# Side chain by side chain: a minibinder for purine nucleoside phosphorylase

The target is purine nucleoside phosphorylase from Pseudomonadota: MKLIRADWDVSPRIHAFTTTRYDGVSEGVYAGFNLGLHVGDDPAAVLENRKILQQVTGLTQPIRWLEQVHGINLVKASGPECQADAVWSNQPGEACAIMTADCLPVLFCDRAATRVAAAHAGWRGLAAGVLENTLSIFDDPKQVVAWLGPAIGPMAFEVGDEVYQCFCEQHPQAKRAFAISPTDHQKWLADIYELARIRLHAAGVKYVYGGHFCTFTDHENFYSYRRDGETGRMASLIWIEG

The starting design is a 78-residue helical minibinder: SLFERYLREVERRLRAKAEAQGLSEDFLEFFLRAARSELEGIFHQAERRGDDSLLEEEVERLIEEYYDPLDEVERKRQ

Predicted starting complex, target first:
């Protein structure tokens, strides 16, 4: 199995990575290591891939998967609710997991390694405050470390003017995360990593890592909805060594 | 610093390519910011490995990957 391990300066007790599409048993447009149950793949293949992932992590507690809805709701991993776009834990051996194919996964921990979180930041959830809501479970944002996992990159993420207006009306400095598309002057290129950095920094998070991938252009490693439409999902995971 | 040396080379090559296509300074600033961020990631990974033997290859791959979007823009504008 090929994993993209988080390249951040945190306690060695923190385990954090994003999966790639390599290996696994899915076929066709989902070929490889698809972890999404509700994308049209064979459920037996997805459940086998999830079993393989569980084994690779060495976790004894089952990974709890969210029903992501592009909102800002945050749940505790040990709790009963699963309809959310962010999840947190304070229990060693308990993973937080987010699935993506272009949307931004953000992993969080505190420097003392007492809490971990994961957030699914599509542009709607990002603009609506999913990262700020996720940060609420940490006592001091200056002690938080964030990693921006693989998402659609700035050269591929073409969006309409409504996206530009949404971010820039809230934070005028977000303008630097956009450029007029050179191939369609009615559209913008957007840097979702820089949009996330702007909001995390405004919330007091000093240590933000990652954000140097493009799921669209790196088709060998990543599924991309923008590129392929019907496709699989990667997952981003974080836990405290138990 | 080694980072600053590679950054100047990346920026020089990508700027030259984009300017030859007549792309705006605003686009270029956006484009170069993205490339700098990726270079920072490459250097951070090398530091964590304790091994910089792959830097030249990784930087060359970065430049080639950033050429691809510029070539696509030029094809669509024709």
């Amino acid at each position: 199995m090929k994993l993209i391990r988080a390249d951040w300066d945190v306690s060695p007790r923190i385990h954090a990575f994003t999966t790639t599409r390599y290996d696994g048993v899915s076929e066709g447009v989902y070929a490889g290591f698809n972890l999404g149950l509700h994308v049209g793949d064979d459920p037996a293949a997805v459940l086998e891939n999830r079993k393989i992932l569980q084994q690779v992590t060495g976790l004894t507690q089952p990974i709890r998967w969210l029903e992501q809805v592009h909102g800002i709701n945050l749940v505790k991993a040990s709790g009963p609710e699963c309809q959310a776009d962010a999840v947190w834990s304070n229990q060693p051996g308990e993973a937080c997991a987010i699935m993506t194919a272009d949307c931004l996964p953000v992993l969080f921990c505190d420097r003392a390694a007492t809490r971990v979180a994961a957030a699914h930041a599509g542009w709607r959830g990002l603009a609506a405050g999913v990262l700020e809501n996720t940060l609420s479970i940490f006592d001091d944002p200056k002690q938080v470390v964030a990693w921006l996992g693989p998402a659609i990159g700035p050269m591929a993420f073409e969006v309409g003017d409504e996206v530009y207006q949404c971010f820039c009306e809230q934070h005028p400095q977000a303008k630097r995360a956009f450029a007029i598309s050179p191939t369609d002057h009615q559209k913008w290129l957007a840097d979702i990593y820089e949009l996330a950095r702007i909001r995390l920094h405004a919330a007091g998070v000093k240590y933000v890592y990652g954000g140097h991938f493009c799921t669209f252009t790196d088709h060998e490693n990543f599924y991309s909805y923008r590129r392929d439409g019907e496709t699989g999902r990667m997952a981003s995971l974080i836990w405290i060594e138990g | 610093s080694l980072f600053e040396r590679y950054l100047r080379e990346v920026e020089r090559r990508l700027r030259a390519k984009a300017e030859a296509q007549g792309l705006s300074e605003d686009f270029l600033e956006f484009f170069l910011r993205a490339a700098r961020s990726e270079l920072e990631g490459i250097f951070h990974q090398a530091e964590r490995r304790g091994d910089d033997s792959l830097l030249e290859e990784e930087v060359e791959r970065l430049i080639e990957e950033y050429y691809d979007p510029l070539d696509e823009v030029e094809r669509k504008r024709q």

The site on the target includes a loop carrying Pro154 and Met155, beside a largely nonpolar patch formed by Ala177, Phe178, Ala179 and Leu189. Other loops contribute Asp7, Pro182, Thr183, His212 and Thr217. The binder faces this surface with its second and third helices.

All structures and shifts in binding described here are computed, and none has been checked by experiment. Each variant is built on the best design so far and compared with it.

## 1. Leucine 23 to valine, phenylalanine 27 to tryptophan, arginine 48 to methionine

The binder's loop residue Leu23 grazes target Pro182. On helix 2, Phe27 rests against target Met155, Pro182 and Leu189, while Arg48 touches target Asp7, hydrogen-bonds to the Trp8 backbone and forms a salt bridge with Asp9.

In this binder, the changes are predicted to reduce binding. Trp27 keeps the same partners, but Val23 has no lasting contact and Met48 retains only Asp7. The lost polar bonds may contribute, though no change is tested alone.

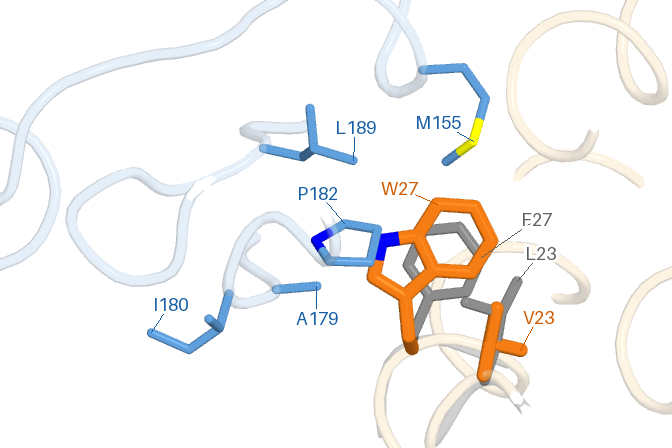
Phenylalanine 27 to tryptophan and leucine 23 to valine near target Met155, Pro182 and Leu189, with old side chains gray, new ones orange and target residues blue. Here and below, any dashes link polar atoms that lie close in one sampled model; the text goes by what most predictions agree on, which may be fewer bonds.

## 2. Glutamate 38 to asparagine, tyrosine 66 to leucine

Glu38 on helix 2 lies against target His212, while Tyr66 on helix 3 has no regular partner.

The computed outcome is no real change in binding. Asn38 still meets His212 and Leu66 stays unengaged, suggesting that the negative charge at 38 matters little.

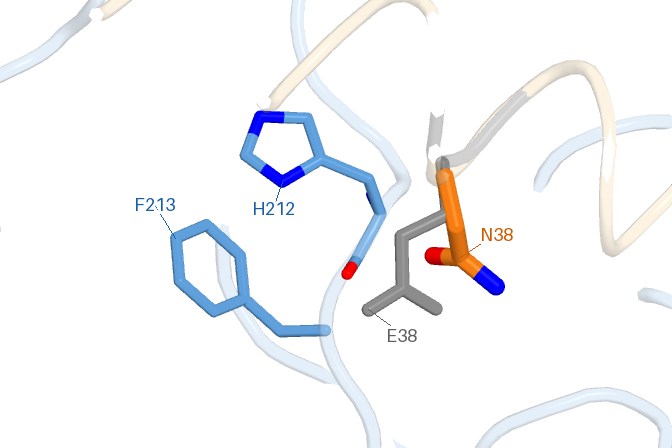
Glutamate 38 to asparagine beside target His212 and Phe213.

## 3. Alanine 34 to phenylalanine, arginine 48 to valine, tyrosine 66 to phenylalanine

Ala34 on helix 2 touches target Pro154, Arg48 holds the target's Asp7 to Asp9 stretch, and Tyr66 is unengaged.

If the binder takes on these changes, its predicted engagement is preserved. Phe34 spreads across target Pro154, Met155, Tyr193 and His212, while Val48 and Phe66 find no lasting partner. The binder shifts, drawing its Phe27 and Pro69 off Met155, so gains and losses may cancel.

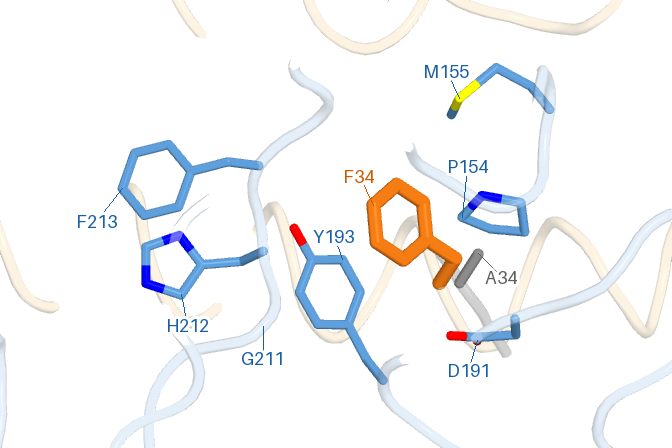
Alanine 34 to phenylalanine among target Pro154, Met155, Tyr193 and His212.

## 4. Phenylalanine 30 to leucine, arginine 77 to methionine

Phe30 on helix 2 covers the target's nonpolar patch along with Pro154, Ala190 and Asp191. Arg77, at the end of helix 3, brushes target Pro182.

Here the pair reduces modelled binding. Met77 settles against Pro182, but Leu30 no longer reaches target Phe178 or Ala190, and binder Pro69 leaves target Met155. The lost nonpolar contact may outweigh the gains, which include a salt bridge from binder Arg33 to target Asp191.

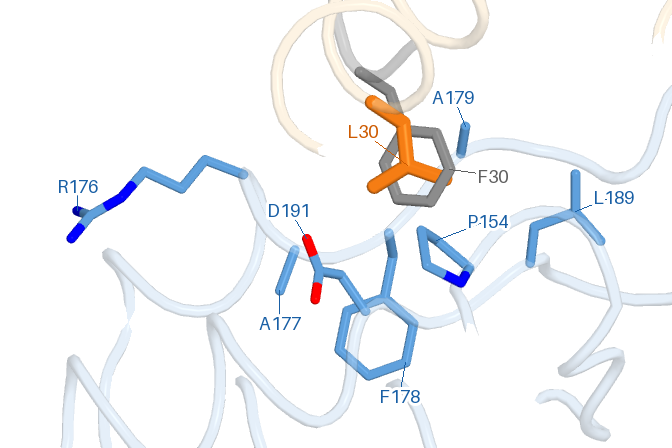
Phenylalanine 30 to leucine near target Pro154, Phe178 and Leu189.

## 5. Phenylalanine 27 to isoleucine, phenylalanine 30 to aspartate

These rings sit about a helical turn apart, Phe27 against target Met155, Pro182 and Leu189, and Phe30 over the nonpolar patch.

The predicted outcome is a large loss of binding. The binder cannot be placed reliably, so its new contacts are unknown. A plausible cause is the cost of stripping water from a charged aspartate to set it against nonpolar side chains.

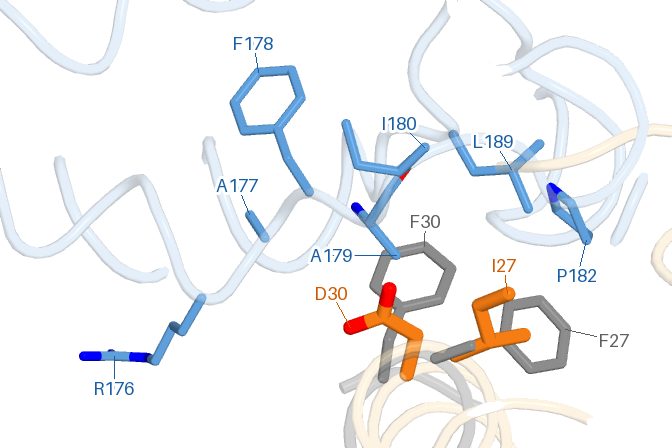
Phenylalanine 30 to aspartate and phenylalanine 27 to isoleucine, overlaid on the earlier design's pose near target Phe178, Pro182 and Leu189.

## 6. Histidine 44 to arginine, lysine 76 to arginine

His44 on helix 2 touches target Asp7 and Tyr209 and hydrogen-bonds to the Asp7 backbone. Lys76 on helix 3 leans on target Thr183.

With both arginines, engagement is expected to hold steady. Each keeps its neighbours, and Arg44 exchanges the hydrogen bond for a salt bridge with target Asp9, perhaps an even trade.

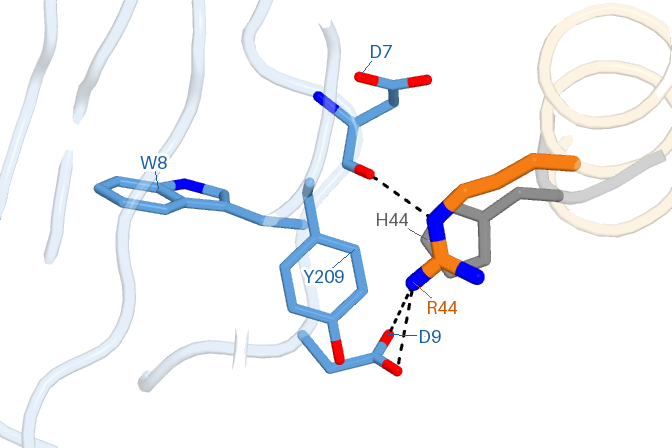
Histidine 44 to arginine beside target Asp7, Asp9 and Tyr209.

## 7. Phenylalanine 27 to tyrosine, histidine 44 to asparagine, arginine 77 to glutamine

Phe27 spans target Met155, Pro182 and Leu189, His44 meets target Asp7 and Tyr209, and Arg77 skims Pro182.

In this binder, the combination sharply reduces predicted binding. Tyr27 retains only Pro182, Asn44 makes just a hydrogen bond to Asp7, and Gln77 is unengaged. Binder Lys76 also leaves target Thr183, so thinner packing across the interface may be responsible.

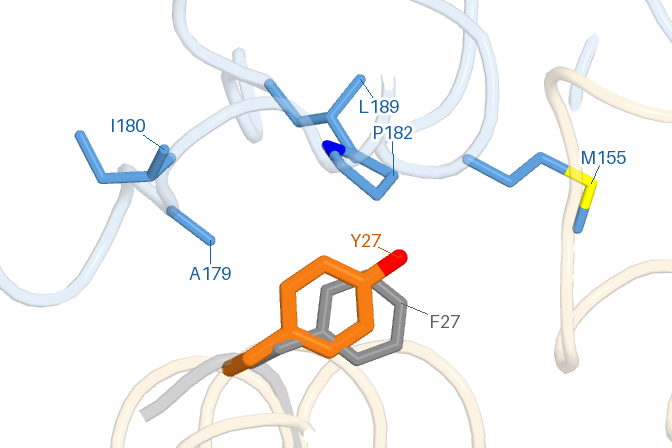
Phenylalanine 27 to tyrosine near target Met155, Pro182 and Leu189.

## 8. Phenylalanine 30 to tryptophan, histidine 44 to arginine, lysine 76 to leucine

Phe30 occupies the nonpolar patch, His44 sits by target Asp7 and Tyr209, and Lys76 touches target Thr183.

The modelled outcome is a steep loss of binding. Trp30 keeps the patch and adds a hydrogen bond to the target's Pro154 backbone, and Leu76 keeps Thr183. However, Arg44 only touches Asp7, and binder Arg48 loses its bonds to target Trp8 and Asp9. That end may loosen, but the contacts do not fully explain so large a drop.

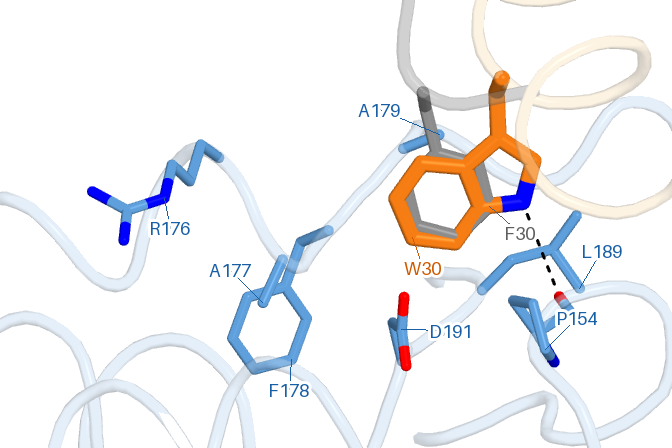
Phenylalanine 30 to tryptophan among target Pro154, Phe178 and Leu189.

## 9. Glutamate 38 to asparagine, proline 69 to isoleucine

In the starting design, still the best so far, Glu38 touches target His212 and Pro69 on helix 3 touches target Met155.

If the binder takes on this pair, its predicted engagement is enhanced, and both changes carry forward. The partners stay the same, so the contacts alone give no explanation. Isoleucine may fit Met155 more snugly or steady the helix, since proline lacks the backbone NH that helical hydrogen bonds use.

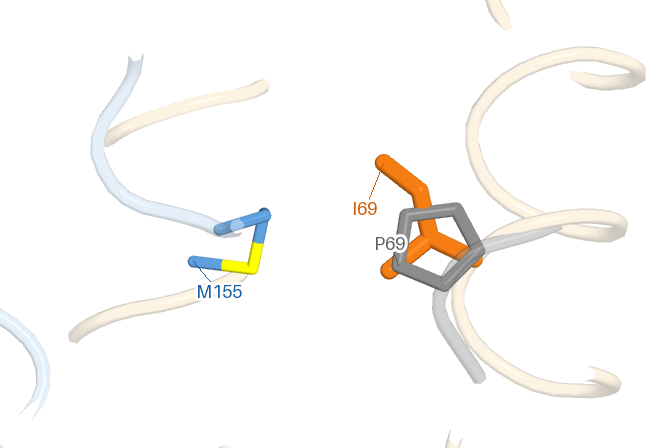
Proline 69 to isoleucine beside target Met155.

## 10. Phenylalanine 31 to methionine, asparagine 38 to glutamate, tyrosine 66 to phenylalanine

Phe31 on helix 2 presses on target Met155, Asn38 meets target His212, and Tyr66 has no lasting contact.

Together these changes boost computed binding, giving a new best design so far. Met31 keeps Met155, and binder Phe66 and Ala34 now join it. The restored Glu38 only skims His212, while binder Ser37 gains a hydrogen bond to His212 and loses one to target Arg197. A flexible methionine may let its nonpolar neighbours close around Met155.

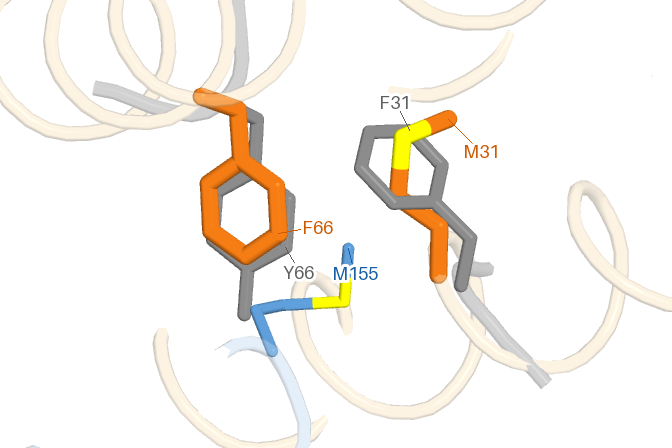
Phenylalanine 31 to methionine and tyrosine 66 to phenylalanine around target Met155.

## 11. Alanine 34 to lysine, histidine 44 to tyrosine

Ala34 now touches target Pro154 and Met155, and His44 hydrogen-bonds to target Asp7.

The expected outcome is a loss of binding. Lys34 bonds to the target backbone at Gly211 and Phe213, but both it and binder Phe66 lose Met155. Tyr44 touches Asp7 without hydrogen bonds. Disruption at either place could account for the loss.

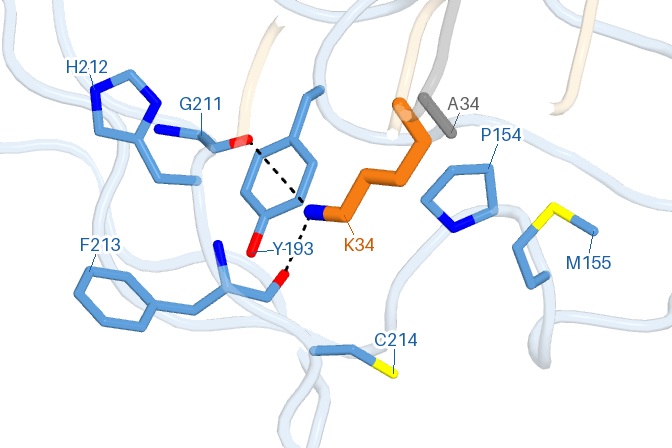
Alanine 34 to lysine near target Pro154, Met155, Gly211 and Phe213.

## 12. Arginine 33 to valine, alanine 34 to histidine

Arg33 on helix 2 hydrogen-bonds to the backbone of target Arg176, while Ala34 nestles against target Pro154 and Met155.

With these changes, engagement is predicted to be severely impaired. Val33 has no lasting partner and His34 keeps only Pro154. Binder Ser37 loses its bonds to target His212, and Phe66 leaves Met155. Valine's side chain cannot hydrogen-bond, and a polar ring at 34 may unsettle the nearby packing.

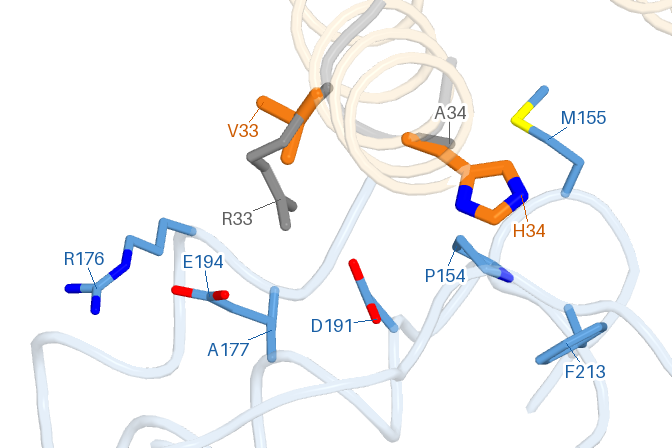
Alanine 34 to histidine and arginine 33 to valine near target Pro154, Met155 and Arg176.

## 13. Phenylalanine 30 to tryptophan, glutamate 65 to valine

Phe30 covers the nonpolar patch and touches target Pro154 and Met155. Glu65 on helix 3 lies against target Thr217.

In this binder, the pair boosts predicted binding, and both changes are kept. Trp30 spans the patch and hydrogen-bonds to the Pro154 backbone, presumably through its ring NH. Val65 keeps Thr217 and may suit its methyl group better than a charged side chain does. Tryptophan makes the same bond in variant 8, so the accompanying residues appear to matter greatly.

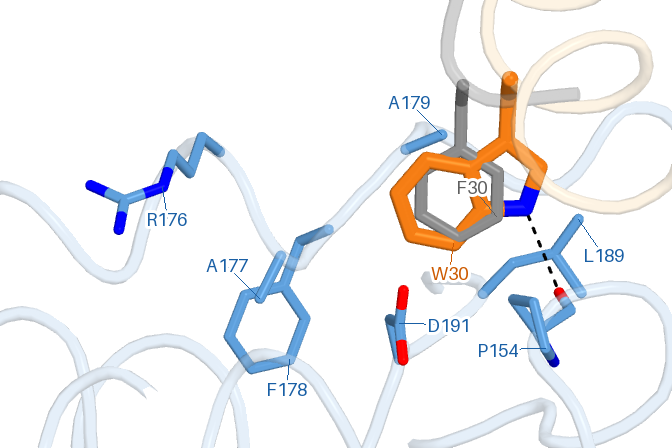
Phenylalanine 30 to tryptophan beside target Pro154, Ala177, Phe178 and Leu189.

## 14. Tryptophan 30 to isoleucine, serine 37 to glutamine, glutamine 45 to histidine

Along helix 2, Trp30 covers the patch, Ser37 bonds to target Gly211 and His212, and Gln45 grazes target Arg5.

The computed outcome is essentially unchanged binding, and the changes are not kept. Ile30 covers less surface, Gln37 bonds to target Arg197 while keeping a backbone bond with His212, and His45 is unengaged. New contacts may compensate: binder Leu23 reaches target Pro182, and binder Asp26 reaches target Ala179 and Ile180.

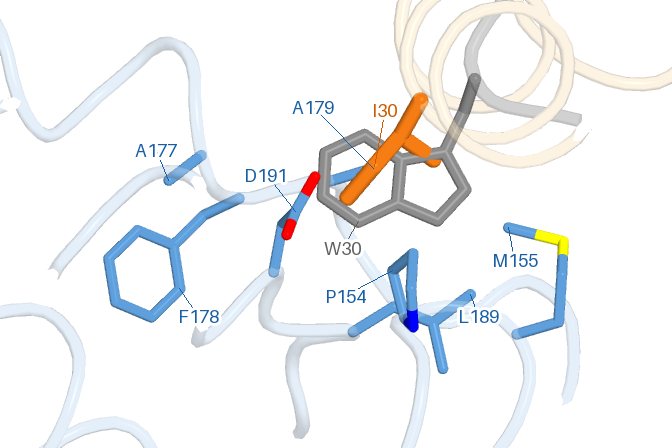
Tryptophan 30 to isoleucine near target Pro154, Phe178 and Leu189.

## 15. Phenylalanine 27 to tyrosine, glutamate 38 to serine

Phe27 lies on target Met155, Pro182 and Leu189, while Glu38 only brushes target His212 and Cys214.

If the binder takes on this pair, its modelled engagement is preserved, and the best design so far stands. Ser38 stays peripheral. Unlike in variant 7, Tyr27 keeps all of the ring's partners, suggesting that the hydroxyl is tolerated when the packing survives.

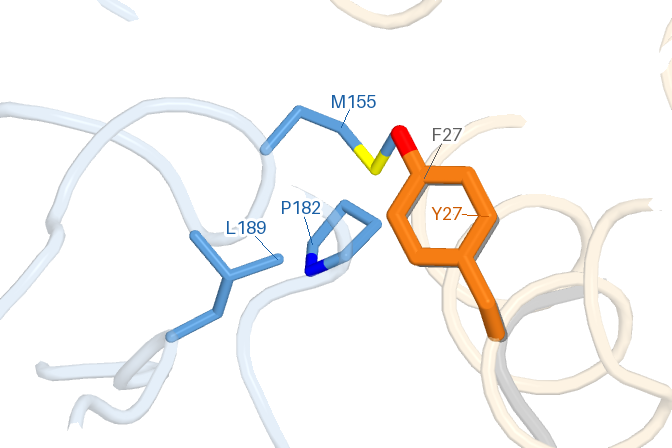
Phenylalanine 27 to tyrosine against target Met155, Pro182 and Leu189.

## 16. Histidine 44 to arginine, valine 73 to isoleucine

His44 now touches and hydrogen-bonds to target Asp7 and His212. Val73 on helix 3 rests on target Pro182 and Thr183.

In this binder, the changes do not appreciably alter predicted binding, and neither is kept. Ile73 has the same partners, while Arg44 gives up His212 and forms a salt bridge with Asp7, probably another balanced exchange.

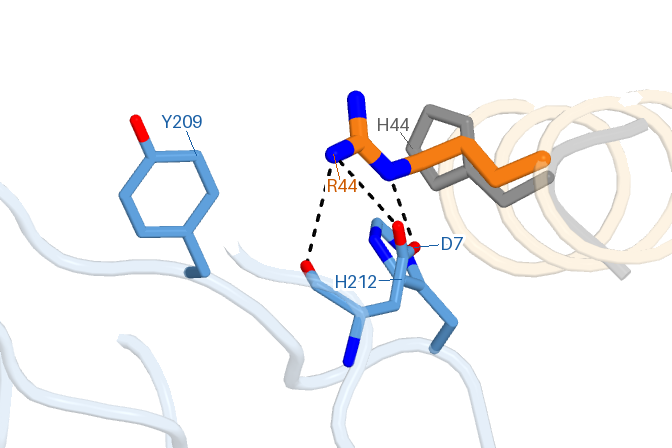
Histidine 44 to arginine beside target Asp7, Tyr209 and His212.

## What this target wants from a binder

The best design overall is variant 13: SLFERYLREVERRLRAKAEAQGLSEDFLEWMLRAARSELEGIFHQAERRGDDSLLEEEVERLIEVFYDILDEVERKRQ

It differs from the start by Trp30, Met31, Val65, Phe66 and Ile69. It is predicted to bind far better, and its interface is modelled with confidence.

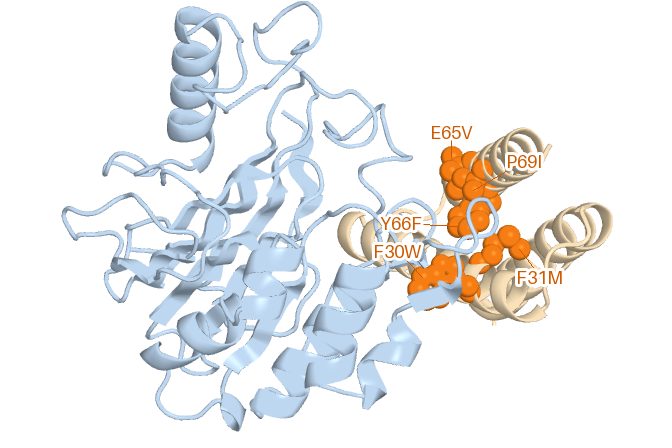
The whole final complex, with the target pale blue, the binder pale orange and side chains that differ from the start as orange spheres.

Because every variant combines changes, preferences at single positions remain inferences. Chiefly, the predictions favor nonpolar side chains surrounding target Met155, supplied here by binder Phe27, Met31, Ala34, Phe66 and Ile69. Over the neighbouring patch they favor a hydrophobic residue at binder position 30. Tryptophan offers broad coverage and a backbone hydrogen bond, though isoleucine can serve alongside other changes.

Around this core, the favored binder places polar Arg33 by target Arg176 and Asp191, Ser37 by Gly211 and His212, and histidine or arginine at 44 by Asp7. On helix 3, compact nonpolar residues at 65 and 73 meet target Thr217 and Pro182, and Lys76 rests on Thr183. Binder position 38 appears tolerant of different polar residues.

The predictions argue against aspartate at 30, lysine or histidine at 34, valine at 33, and asparagine or tyrosine at 44, at least in the combinations tried. They also disfavor giving up packing around target Met155 without gaining contact in return.